Reshaping an antibody against a Mucilaginibacter Rieske domain protein

A glutamate in a loop between two strands marks this site on a Rieske domain-containing protein from Mucilaginibacter. Several antibody side chains gather around it, while heavy CDR3 hydrogen bonds to the neighbouring strands. All structures and binding outcomes here are computed predictions, not experimental measurements.

Target: MAWYKVADAANLSTSFLMKVTAGGKQLCLVKADEKLYAVSATCPHAGADLSKGRCEEGKLVCPFHRYKYNLSTGRGDLGQNDFIRTYAVEQRDDGIYVEIKSFFENFRNRF

Starting antibody Fv: VH: EVQLVESGGGLVQPGRSLRLSCAASGFTSLGGRMHWVRQVPGKGLEWVSGISSDSSKIGYVKSVKGRFTISRDNAKNSLYLQMNSLRAEDTALYYCVKTILFSGYGHYFHSWGQGTLVTVSS VL: DIQMTQSPSTLSASVGDRVTITCRASQSISGYLAWYQQKPGKAPKFLIYKTSSLYRGTPSRFSGSGDGTEFSLTISSLQPDDFATYYCLENDDIYYTFGQGTKVEIK

Numbering runs sequentially along each chain, and residues not labelled heavy or light belong to the target. The glutamate is E34, and the nearby strands carry K35, L36 and V89 to R92. Each design mutates the incumbent, the best so far.

We begin with R to T at heavy position 33 and F to Y at heavy 102. The arginine forms a salt bridge with E34, and the phenylalanine lies against W3 and E90. This variant is predicted to bind about as avidly as the start, which stays. The threonine only rests against E34, while the tyrosine leaves W3 and hydrogen bonds to E90, so a gain may offset a loss.

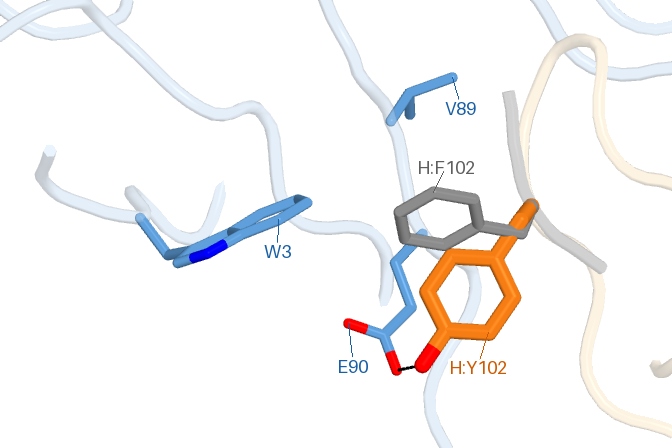
F to Y at heavy 102 near W3, V89 and E90, with the old side chain gray, the new one orange and target residues blue. Dashes in these pictures mark polar contacts in a single prediction; only those that persist from model to model count as bonds in the text.

Next come L to I at heavy 101 and Y to N at heavy 105. The leucine contacts E34, K35 and L36 and pairs its backbone with Q91; the tyrosine touches S72. Predicted binding is better, and this becomes the incumbent. The isoleucine keeps the backbone bond and sits between L36 and Q91, while the asparagine meets K35. Beta branching may suit this strand-like pairing, though either mutation could be responsible.

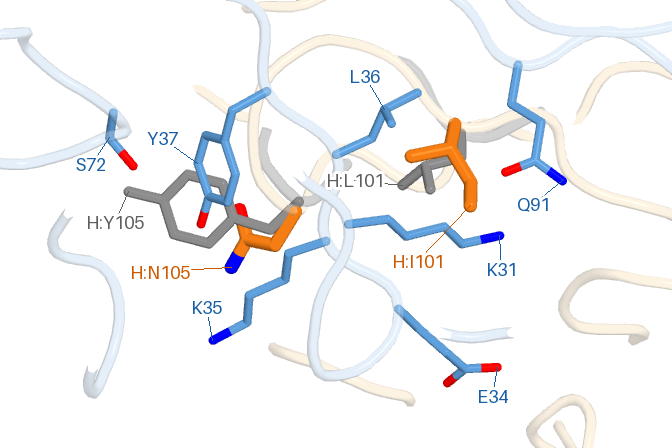
L to I at heavy 101 and Y to N at heavy 105, with K35, L36, S72 and Q91.

Now take N to E at heavy 105, beside K35, with Y to N at light 55, which grazes E90. The pair hardly moves computed binding and is not kept. The glutamate makes a salt bridge with K35, and light 55 loses its contact. An exposed ion pair may barely repay the cost of shedding water.

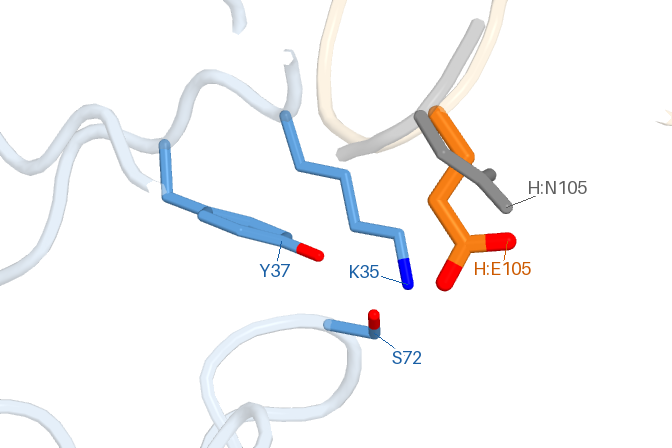
N to E at heavy 105, with K35, Y37 and S72.

The following design combines S to A at heavy 103 and G to N at heavy 104. The serine hydrogen bonds to the main chain of Y87 and V89, and the glycine to that of L36. The antibody is expected to grip about as tightly as the incumbent, which stands. Neither new residue holds a steady contact, and heavy K98 loses its salt bridge to D93. The pose shifts, however, and new bonds, including heavy G31 to K31 and heavy N105 to L36, may compensate.

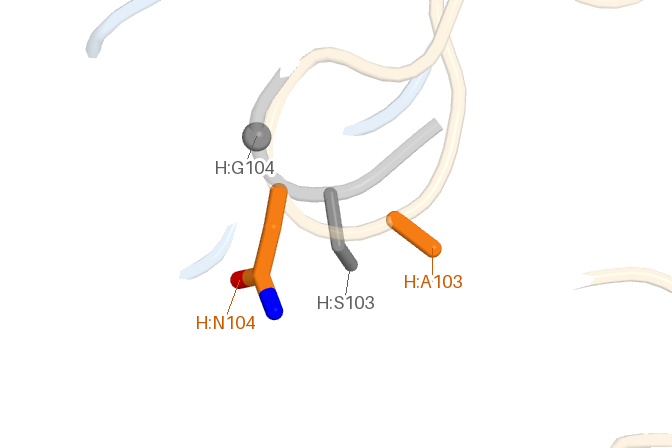
S to A at heavy 103 and G to N at heavy 104, with the old binder laid onto the new pose.

I to Y at heavy 101 alone replaces the side chain between L36 and Q91. The prediction classes it as affinity-reducing, and isoleucine stays. No reliable binding mode emerges, so I can only infer that a space accepting leucine or isoleucine is too tight for an aromatic ring.

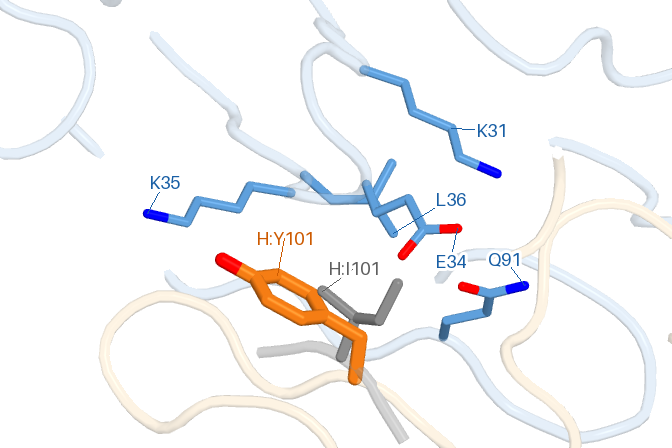
I to Y at heavy 101, with E34, K35, L36 and Q91.

Then come H to N at heavy 107 and R to K at light 56. The histidine leans on E34 and bonds to its backbone; the arginine pairs with E90 and lies against R92 despite their like charges. This variant is predicted to bind less avidly and is dropped. Its placement is uncertain, but both mutations remove broad, flat groups that may matter for packing.

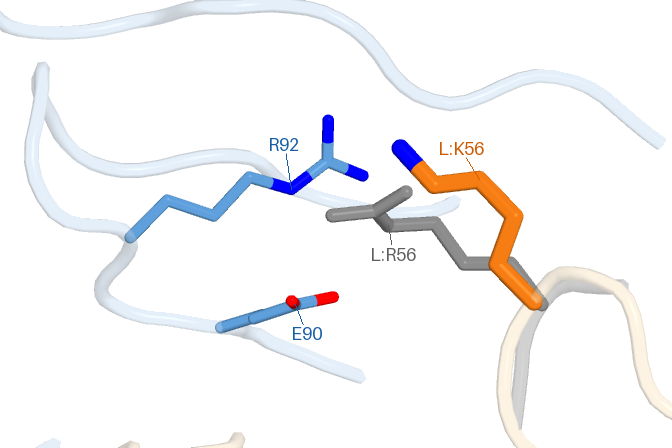
R to K at light 56 near E90 and R92, with the variant laid onto the earlier pose.

S to L at heavy 103 replaces the serine bonded to the Y87 and V89 backbone. Modelled binding is far worse, so serine remains. Again there is no dependable pose. Since alanine was tolerated in its double mutant, bulk seems a likelier cause than the missing hydroxyl.

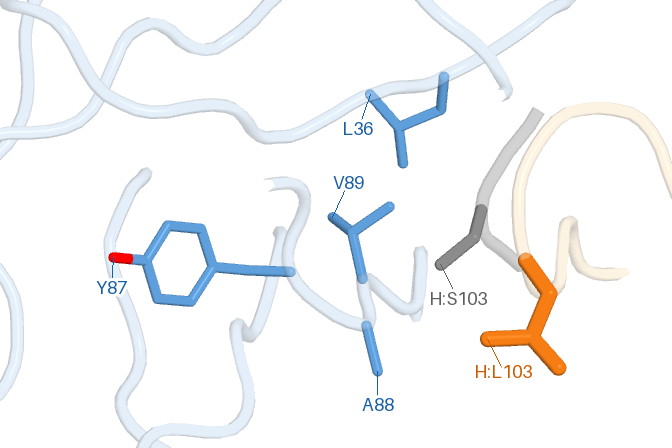
S to L at heavy 103, with L36, Y87, A88 and V89.

Another design makes S to T at heavy 103, with S to N at heavy 52, which only brushes E34. Together they improve predicted binding and give a new incumbent. The threonine gives up Y87 but keeps the bonds to V89 and now packs against it. The asparagine settles against E34, although heavy S53 loses its bond there. Slightly fuller packing at either spot could explain the gain.

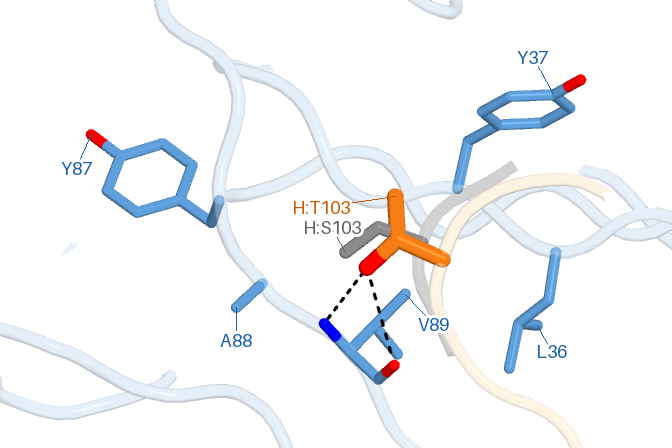
S to T at heavy 103, with L36, Y87, A88 and V89.

R to W at heavy 33 changes the salt-bridge partner of E34. The antibody is expected to hold on more loosely, and arginine is retained. The indole packs on E34 and heavy N52 gains a bond to it, but both that salt bridge and the one from heavy K98 to D93 disappear. As threonine was tolerated in company, awkward bulk probably adds to the loss of charge.

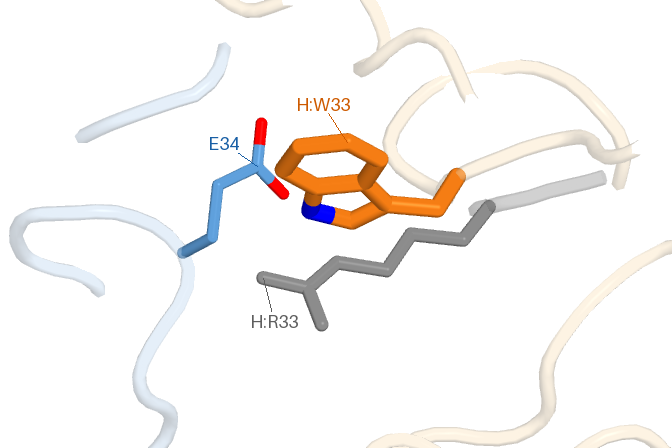
R to W at heavy 33, with E34.

T to W at heavy 103 replaces the threonine fitted against V89. It is computed to be strongly affinity-reducing and is discarded. The backbone pairing survives, but the side-chain bond and packing with V89 go. As with leucine, there appears to be too little room.

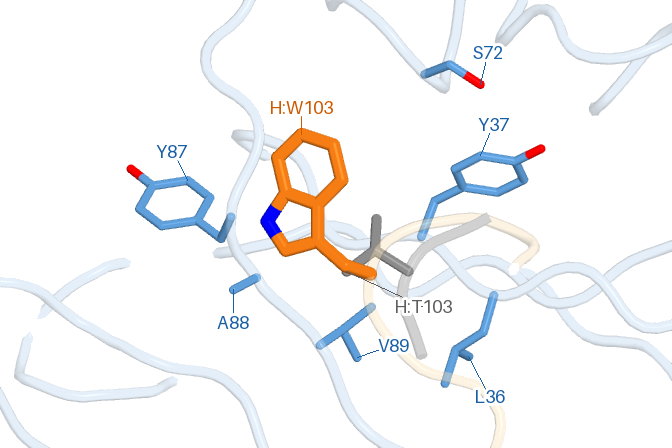
T to W at heavy 103, with L36, Y37, Y87 and V89.

G to Y at heavy 32 adds a side chain where there is no steady target contact. This variant is expected to bind far more avidly and takes over as incumbent. The tyrosine lies on Q91 and hydrogen bonds to the R92 backbone; heavy S53 regains E34, while heavy T28 lets go of D93. The ring apparently fills unused space and anchors itself with a polar bond.

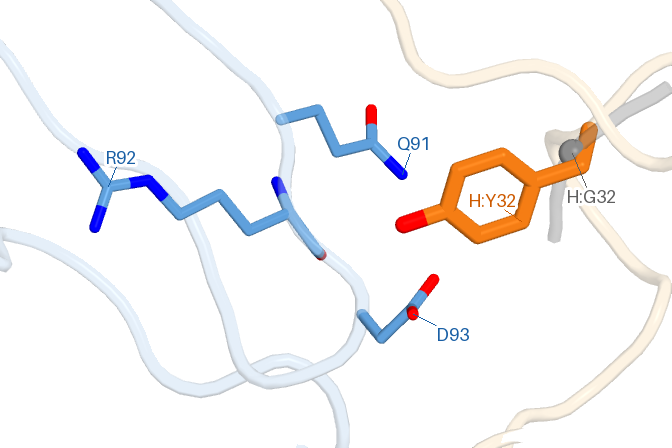
G to Y at heavy 32, with Q91, R92 and D93.

Next are G to R at heavy 31, whose backbone bonds to K31, and F to L at heavy 102, which rests on E90. Predicted binding is far worse, and neither is kept. The leucine still reaches E90, but the arginine loses the backbone bond and merely skims S13, T14 and K31. Crowding or repulsion near that lysine is plausible, though losing the aromatic ring may also count.

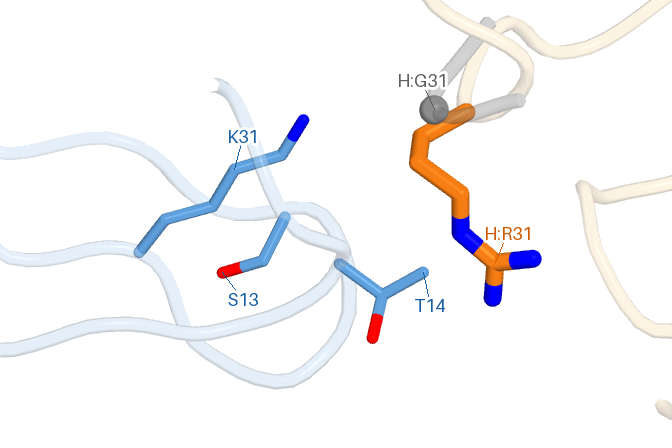
G to R at heavy 31, with S13, T14 and K31.

L to S at heavy 30, which grazes T14, comes with Y to D at heavy 32, which engages Q91 and R92. The pair greatly impairs modelled binding and is set aside. The serine makes no lasting contact, the aspartate only hydrogen bonds to Q91, and heavy K98 releases D93. Given the tyrosine's effect alone, its removal is probably much of the cost.

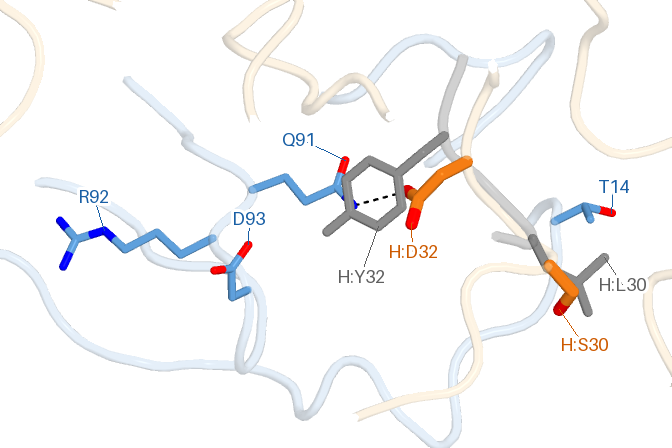
Y to D at heavy 32 and L to S at heavy 30, with T14, Q91, R92 and D93.

G to L at heavy 104 alters the residue paired with the L36 backbone. The expected grip is much looser, so glycine stays. The leucine finds no stable contact, heavy I101 comes off L36, and heavy T103 stops packing on V89. A greasy side chain seems to unseat the loop, whereas asparagine, with alanine beside it, was accommodated in a shifted pose.

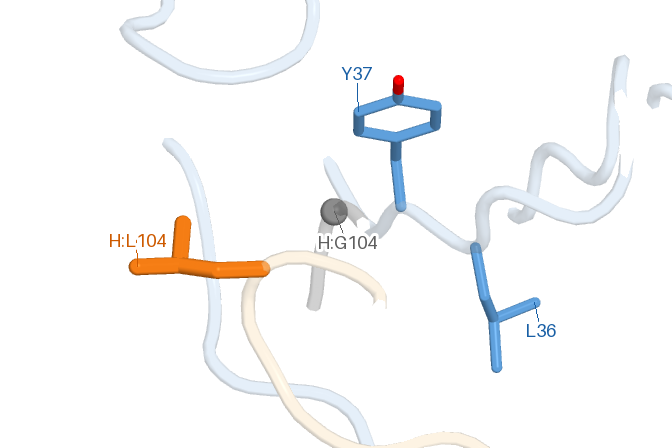
G to L at heavy 104, with L36 and Y37.

S to F at heavy 29, which now has no steady contact, is joined by Y to E at light 55, at the fringe of E90. The prediction is affinity-enhancing, and both are carried forward. The glutamate forms a salt bridge with R92, and heavy Y32 and heavy I100 also pack against that arginine. This may pin R92 in place and offset the nearby charge of light R56. The phenylalanine makes no steady target contact, though an indirect contribution remains possible.

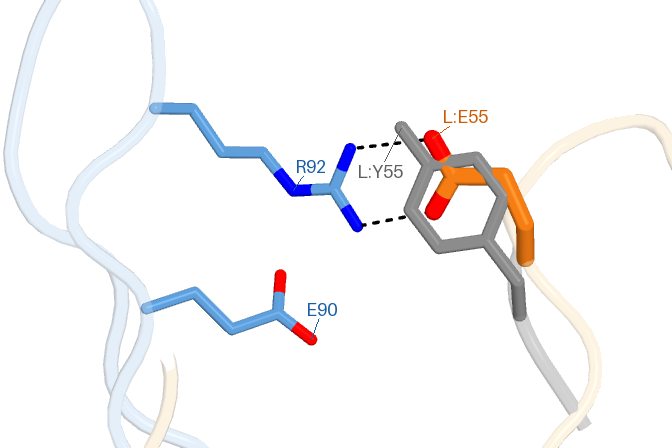
Y to E at light 55, with E90 and R92.

That design is the best of the run, with a confidently modelled interface and far better predicted binding than the start. It carries heavy F29, Y32, N52, I101, T103 and N105, and light E55.

Final antibody Fv: VH: EVQLVESGGGLVQPGRSLRLSCAASGFTFLGYRMHWVRQVPGKGLEWVSGINSDSSKIGYVKSVKGRFTISRDNAKNSLYLQMNSLRAEDTALYYCVKTIIFTGNGHYFHSWGQGTLVTVSS VL: DIQMTQSPSTLSASVGDRVTITCRASQSISGYLAWYQQKPGKAPKFLIYKTSSLERGTPSRFSGSGDGTEFSLTISSLQPDDFATYYCLENDDIYYTFGQGTKVEIK

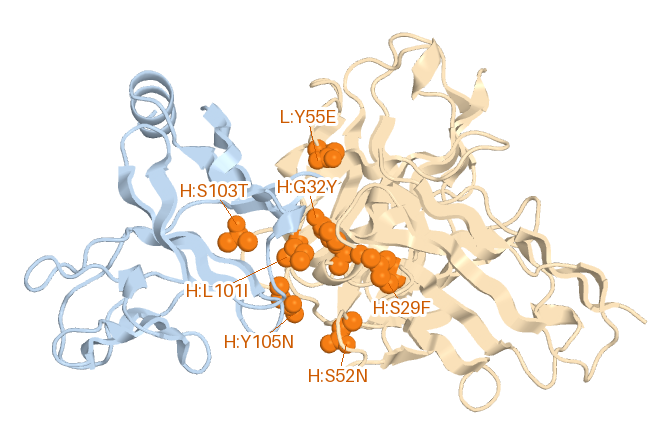
The final complex, with the target pale blue, the binder pale orange and side chains that differ from the start as orange spheres.

The predictions favor a heavy CDR3 whose backbone lies close to L36, V89 and Q91, with a compact aliphatic residue at heavy 101, a small one such as threonine at heavy 103 and glycine at heavy 104. Tyrosine at heavy 32, covering Q91 and R92, has the clearest individual support. The preferred design surrounds E34 with heavy R33, N52, S53 and H107, and matches charges along the far strand and loop: light R56 to E90, light E55 to R92 and heavy K98 to D93. Avoid aromatic bulk at heavy 33 and 101 and large hydrophobic side chains at heavy 103 and 104. Glycine at heavy 31 and an aromatic ring at heavy 102 look safest, though that evidence comes from paired mutations.